# Editing a nanobody against a Pricia T9SS sorting domain protein

The surface this nanobody covers is a patch of β-sheet and an adjoining loop on a T9SS type A sorting domain-containing protein from Pricia. The target's strands contribute Tyr62, Val88, Val90, Gln92 and Thr99 through Lys103, while the loop runs from Asp63 to Glu67. Nothing here is measured in a lab: structures and outcomes are both computed.

Target sequence: MRIFYFSLFLLLTFTLTAQEPADFLNGRKLGTSEVKLYPNPTFGGVVNILTQANADKEITVYDVFGEVVLKDQINGKTLDVSRLAPGVYVLQISEGQQTITRKLVVK

Starting nanobody: QVQLVESGGGLVRTGGSLRLSCAASGSTFSIKIAKWYRQAPGLQREWIATIYAGGIAFYASSVEGRFTGSRENEETVYLYLNNLEPEDTAVYYCEVKFFGSDPSYWGQGTQVTVSS

Folding the sequences together gives this model.
């Protein structure tokens, strides 16, 4: 079930009241919720994307309008962002069957 | 097959609020990116917001601080319009891209009218 993969990357929700935000009460932290992205802000160069699994990742970077400005596959934690102009971006990080989004600020 | 329906528009007085919704049906994939636009008569369509999966959102300066995008589930995106002014009068559209799919889908629009 494709929706079930998406939920594993971002949130696992319970049916109890279904109105709580994605916090400890609404269930459990998925392993994917502990993605570390640093440095952020960055002055360019390389940023690190640290996940629990630390497996191969497909990275898509979007600008604020939803347009793809960078796509890369990495087999570790380092992403080269030296080509990004200063601005705010959204990283879509796909690792295994999970996908996570994070905001990146390039100065 | 895939249908997007915007709703929640209407007539409201200056200073009022509305909640627009953009609901998807017929897709087996969740929404990756949702964008909101508006178009007043005789003007070009204006981008006003982008909302990503996971809830990260960005806004045009003309609406930042007054409009808030949110997601309640994988198939519906909301836009809360607060402190509305007559200049906000327009047809509001959503554009959606799904995971696992390349094309964007557009709704038919919902009219927002702000009276003095």
């Amino acid at each position: 079930m494709r929706i079930f993969y998406f939920s594993l990357f971002l949130l696992l929700t319970f049916t109890l009241t279904a109105q709580e935000p994605a916090d400890f009460l609404n269930g459990r932290k998925l392993g994917t919720s502990e993605v570390k992205l640093y440095p952020n802000p960055t002055f360019g160069g390389v940023v690190n994307i640290l996940t629990q699994a630390n497996a191969d990742k497909e990275i898509t970077v979007y600008d604020v309008f939803g347009e793809v400005v960078l796509k890369d596959q990495i087999n570790g934690k380092t992403l080269d962002v030296s080509r990004l102009a200063p601005g705010v971006y959204v990283l879509q990080i796909s690792e295994g069957q999970q996908t996570i989004t994070r905001k990146l600020v390039v100065k | 097959q895939v249908q997007l329906v915007e709703s929640g528009g209407g007539l409201v007085r200056t200073g009022g609020s509305l909640r627009l919704s953009c609901a998807a049906s017929g897709s087996t994939f969740s929404i990756k990116i949702a964008k909101w636009y508006r178009q007043a008569p005789g003007l070009q369509r204006e981008w006003i917001a982008t909302i990503y999966a996971g809830g990260i959102a960005f806004y045009a300066s003309s609406v930042e601080g007054r409009f808030t995008g949110s997601r309640e589930n994988e198939e519906t995106v909301y836009l809360y319009l607060n402190n509305l002014e007559p200049e906000d009068t327009a047809v509001y559209y959503c554009e959606v891209k799904f995971f696992g799919s390349d094309p964007s889908y557009w709704g038919q629009g919902t009219q927002v009218t702000v009276s003095s």

Numbering is sequential along each chain rather than by an antibody scheme. Every edit is on the binder, and each design is compared with its parent, the best design so far.

## Ser30Gly

Ser30, in CDR1, has no steady target contact. If the binder takes on Ser30Gly, its engagement will likely be preserved. The pose shifts, but glycine makes no steady contact either, so this side chain seems dispensable. The parent stays.

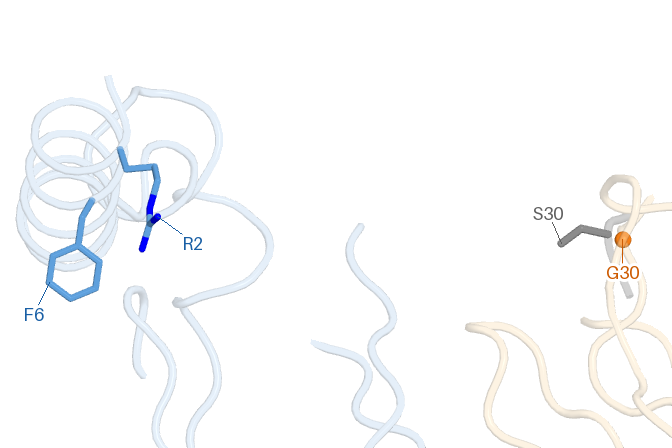
Ser30Gly with target Arg2 and Phe6; close-ups show the old side chain in gray, the new in orange and target residues in blue. Only one of the repeated predictions is pictured each time, with dashes for its possible hydrogen bonds; the text goes by what most predictions agree on, which may be fewer bonds.

## Phe58Trp

Phe58, in CDR2, rests against target Val64, Val88, Val90 and Lys103. According to the structural model, Phe58Trp decreases binding, so it is dropped. Tryptophan keeps those partners but shifts the pose. Binder Phe99 gains packing on target Thr99, while binder Ile33 and Lys35 lose theirs on Gly66 and Phe65, respectively. The larger ring may lever the binder off the loop.

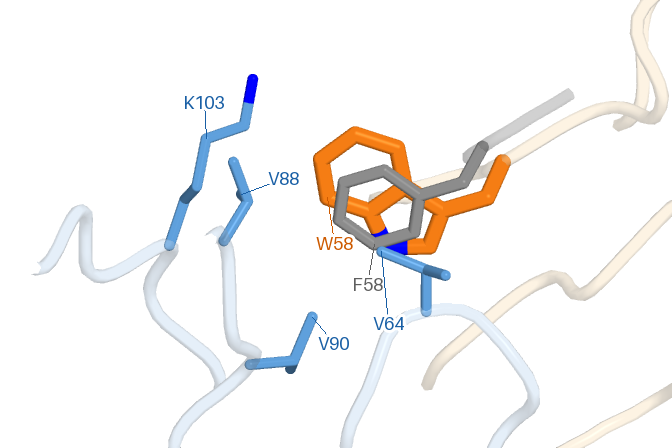
Phe58Trp with target Val64, Val88, Val90 and Lys103.

## Tyr52Asn/Phe58Gln

Tyr52, in CDR2, lies against target Tyr62, Gly66 and Val90 and hydrogen-bonds to the backbone of Asp63 and Gly66. Phe58 covers the valines. The thing to know about this pair is that it is predicted to weaken the interaction greatly. No reliable pose emerges, and the parent stays. Two amides probably cover this greasy surface poorly, though neither can be blamed alone.

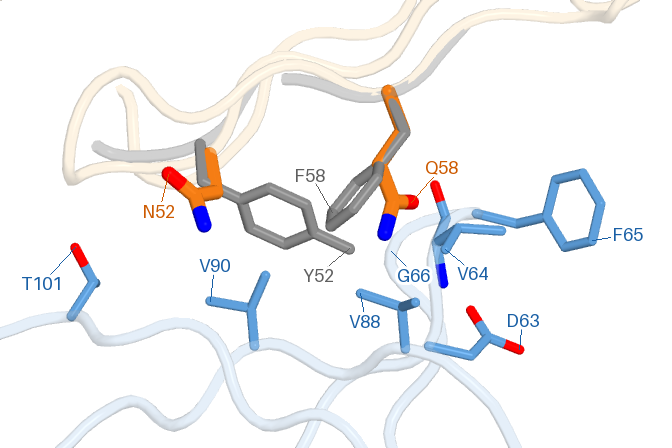
Tyr52Asn/Phe58Gln laid onto the parent's pose, with target Asp63 to Gly66, Val88, Val90 and Thr101.

## Phe99Trp

Phe99, in CDR3, only grazes target Gln92 and Thr99. With Phe99Trp, the modelled complex seems about as tightly bound. The pose shifts and the larger ring settles against both residues, but without clear benefit, so the edit is not kept.

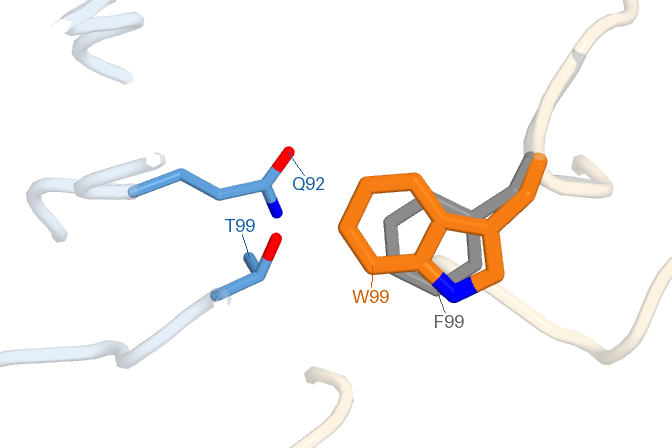
Phe99Trp with target Gln92 and Thr99, the old binder laid onto the new pose.

## Tyr52Phe/Gly54Ala

Tyr52 offers both ring packing and hydrogen bonds, while nearby Gly54 just brushes target Thr101. If the binder takes on both edits, its engagement will likely be enhanced. This becomes the parent.

Phe52 keeps the ring contacts without the hydrogen bonds, and Ala54 still only brushes Thr101. In the shifted pose, binder Thr50 gains packing on Val64, Ala53 loses its backbone hydrogen bond to Thr101, and Ile56 leaves Val90. Shedding a hydroxyl may ease burial, or alanine may steady CDR2; their effects cannot be separated.

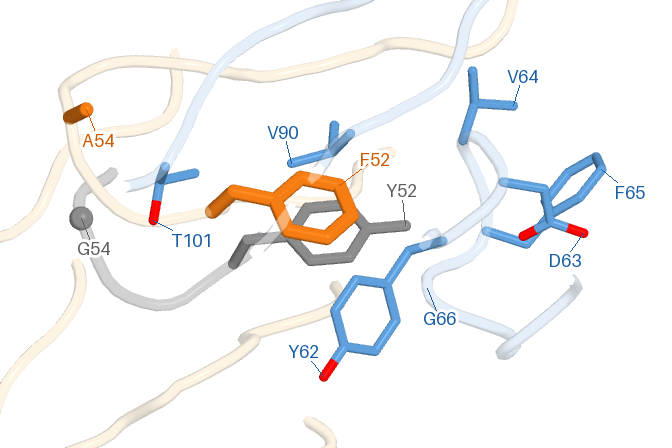
Tyr52Phe/Gly54Ala with target Tyr62 to Gly66, Val90 and Thr101.

## Phe58Tyr

Phe58 sits among the target's three valines and Lys103. According to the structural model, Phe58Tyr sharply decreases binding, so the parent stays. The model cannot place the binder with confidence. The added hydroxyl may lack room or a polar partner, which, like the tryptophan result, suggests a closely fitted site.

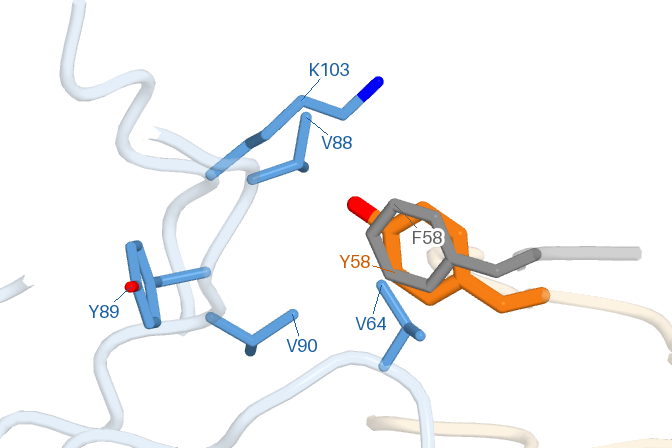
Phe58Tyr with target Val64, Val88, Tyr89, Val90 and Lys103.

## Ile33Thr/Phe58Leu

Ile33, in CDR1, leans on target Tyr62 and Gly66, and Phe58 occupies the valine patch. Together these edits are predicted to weaken the interaction severely and are dropped. No dependable pose remains. Both reduce nonpolar surface, so either or both could be responsible.

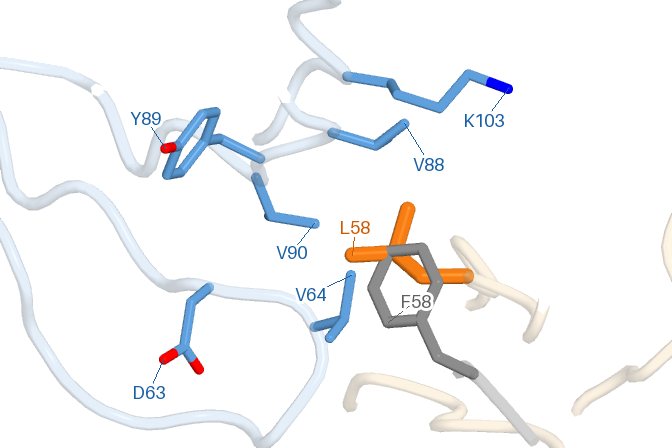
The Phe58Leu edit with target Asp63, Val64, Val88, Tyr89, Val90 and Lys103.

## Ala53Pro

In this parent, Ala53 of CDR2 hardly reaches target Thr101. With Ala53Pro, the modelled complex seems more tightly bound, and the edit is carried forward. Proline's ring now rests on Thr101. It also restricts the backbone, which may hold CDR2 in a shape suited to the strand.

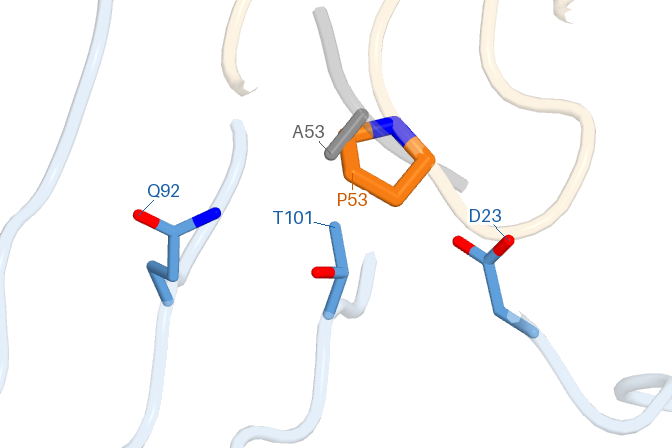
Ala53Pro with target Asp23, Gln92 and Thr101.

## Phe99Trp with Pro53 in place

The parent now carries Phe52, Pro53 and Ala54, and its Phe99 already lies against target Gln92 and Thr99. If this binder takes on Phe99Trp, its engagement will likely be enhanced, making it the new parent. Tryptophan keeps both partners as the pose shifts. The same edit was neutral earlier, so the remodelled CDR2 may position CDR3 to make use of the broader ring.

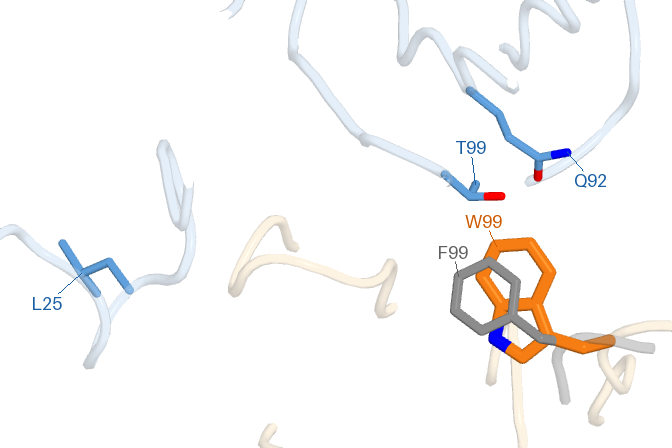
Phe99Trp with target Leu25, Gln92 and Thr99.

## Thr50His/Ala54Val

Thr50, in CDR2, hydrogen-bonds to the backbone of target Val64 and nestles against Val64 and Phe65. Ala54 skims Thr101. According to the structural model, this pair greatly decreases binding, and the parent stays. No convincing pose is found. Histidine may crowd the target loop, or branched valine may strain CDR2.

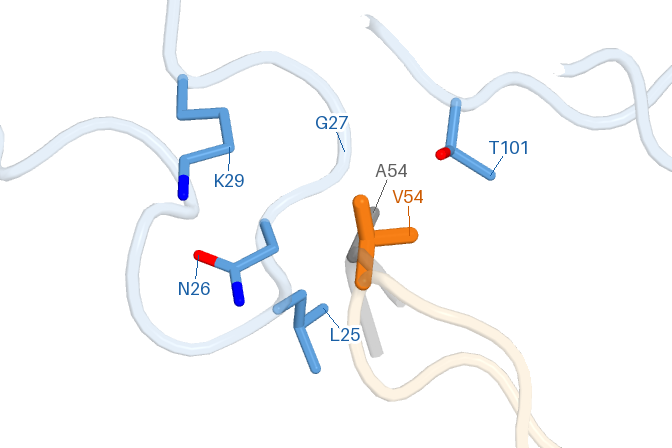
The Ala54Val edit laid onto the parent's pose, with target Leu25, Asn26, Gly27, Lys29 and Thr101.

## Thr50Arg/Ala54Gly

The same positions change, Thr50 against the target loop and Ala54 near Thr101. This combination is predicted to weaken the interaction drastically and is dropped. Again the binder has no settled placement. Since the starting design accommodates Gly54, suspicion falls on the long, charged arginine, though it is not tested alone.

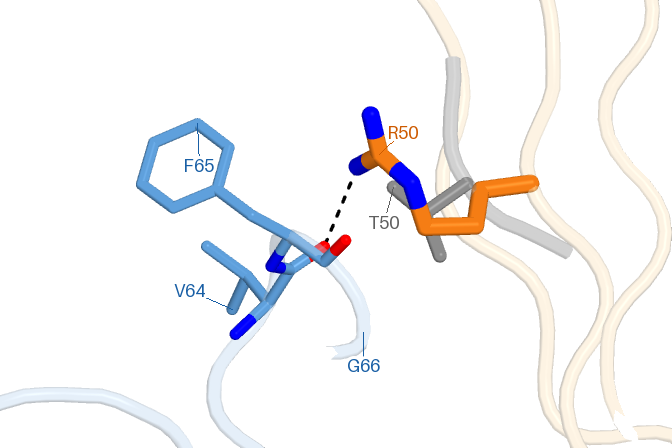
The Thr50Arg edit with target Val64, Phe65 and Gly66.

## Lys35Phe/Phe58Ile

Lys35, in CDR1, lies against target Phe65, hydrogen-bonds to its backbone and, in this parent, forms a salt bridge with Glu67. Phe58 holds the valine patch. With both edits, the modelled complex seems far more loosely bound, so the parent stays. The pose is different: Phe35 only grazes Val90, and Ile58 retains just Lys103. Two anchors are probably lost at once, as phenylalanine cannot replace lysine's polar bonds.

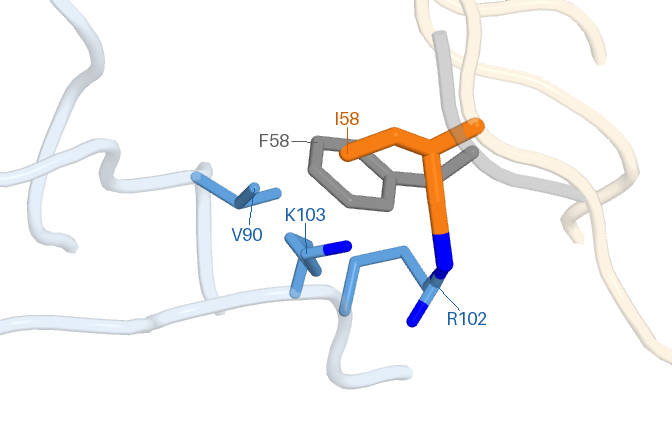
The Phe58Ile edit with target Val90, Arg102 and Lys103, the old binder laid onto the new pose.

## Thr28Glu

Thr28, in CDR1, makes no lasting target contact. If the binder takes on Thr28Glu, its engagement will likely be preserved. Glutamate finds no partner either and presumably faces solvent. The edit is not kept.

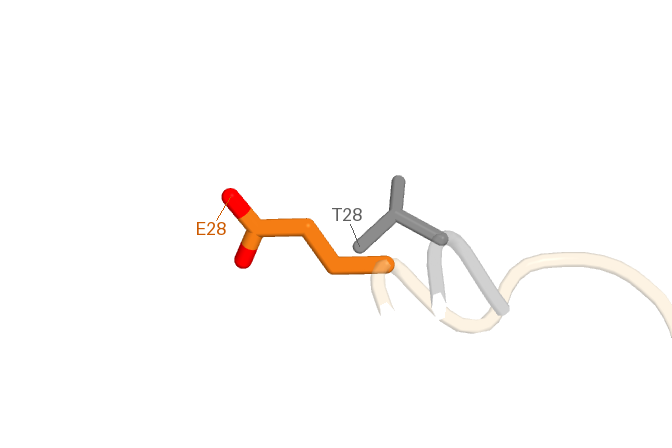
Thr28Glu, with no target residue close enough to draw.

## Ala54His/Phe58Leu

Ala54 sits at the edge of target Thr101, and Phe58 on the valines and Lys103. According to the structural model, this pair decreases binding by a large margin, so it is dropped.

Leu58 keeps the same partners, and His54 touches target Thr99 and Thr101, hydrogen-bonding to the former's backbone. The pose shifts, bringing binder Trp47 onto Val64, but Lys35 loses its Glu67 salt bridge and Trp99 leaves Gln92. The new contacts apparently fail to offset those losses or leucine's smaller surface.

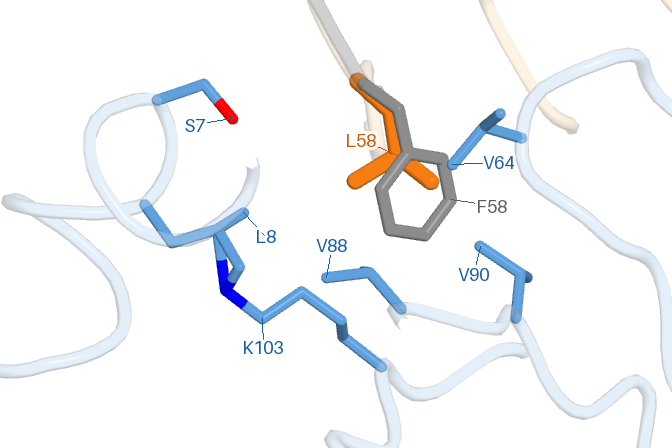
The Phe58Leu edit with target Ser7, Leu8, Val64, Val88, Val90 and Lys103, the old binder laid onto the new pose.

## Lys32Arg

Lys32, in CDR1, hydrogen-bonds to target Tyr62. Lys32Arg is predicted to weaken the interaction, and the parent stays. Arginine keeps the charge and the bond while the pose shifts, so the contacts do not explain the loss.

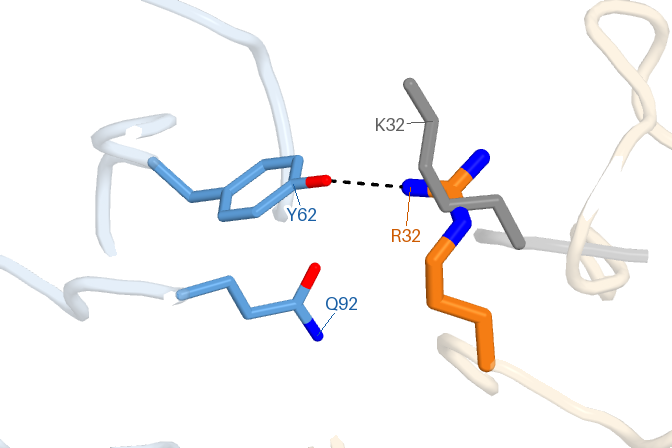
Lys32Arg with target Tyr62 and Gln92.

## Ala57Thr

Ala57, in CDR2, has no steady target partner. With Ala57Thr, the modelled complex seems about as tightly bound. The pose shifts, but threonine gains no contact, probably because it points away from the interface. The parent stays.

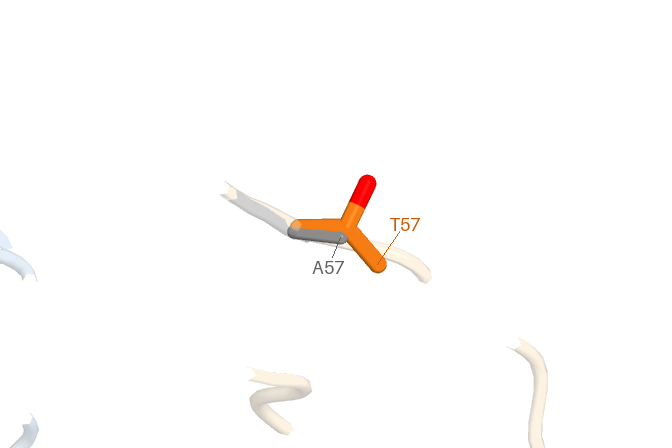
Ala57Thr, the old binder laid onto the new pose, with no target residue close enough to draw.

## What this target wants from a binder

The best design carries Tyr52Phe/Ala53Pro/Gly54Ala/Phe99Trp. It is predicted to bind far better than the starting nanobody, with a confidently modelled interface.

Final nanobody: QVQLVESGGGLVRTGGSLRLSCAASGSTFSIKIAKWYRQAPGLQREWIATIFPAGIAFYASSVEGRFTGSRENEETVYLYLNNLEPEDTAVYYCEVKFWGSDPSYWGQGTQVTVSS

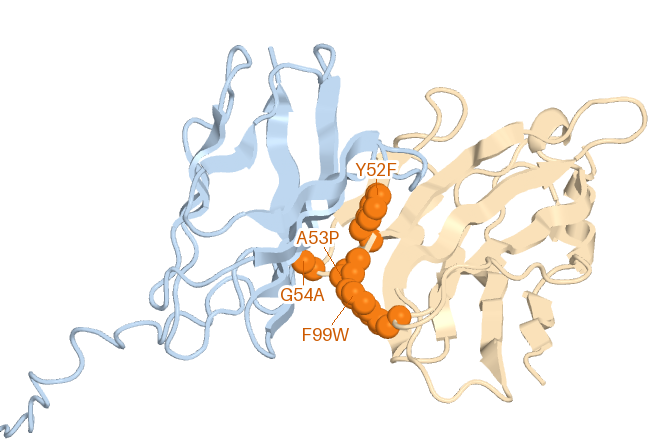
The final complex, target pale blue and binder pale orange, with side chains that differ from the start as orange spheres.

The predictions favor a fitted nonpolar core. Binder Phe58 covers the valines, while Phe52 and Ile33 meet target Tyr62 and Gly66. Along the neighboring strands, they favor Pro53 on Thr101 beside a small residue at 54, with Ile56 against Thr101 and Arg102. Trp99 helps against Gln92 and Thr99 once CDR2 is remodelled.

At the target loop, the favored design keeps compact Thr50 and positively charged Lys35 for backbone hydrogen bonds and the Glu67 salt bridge, with framework Trp47 on Phe65. Lysine also beats arginine at 32, beside Tyr62.

The predictions argue most clearly against replacing Phe58, even with another aromatic. Bulk at 50 or 54, and replacing Ile33 or Lys35, also look unfavorable, though that evidence comes only from paired edits. The changes tried at 28, 30 and 57 make little predicted difference.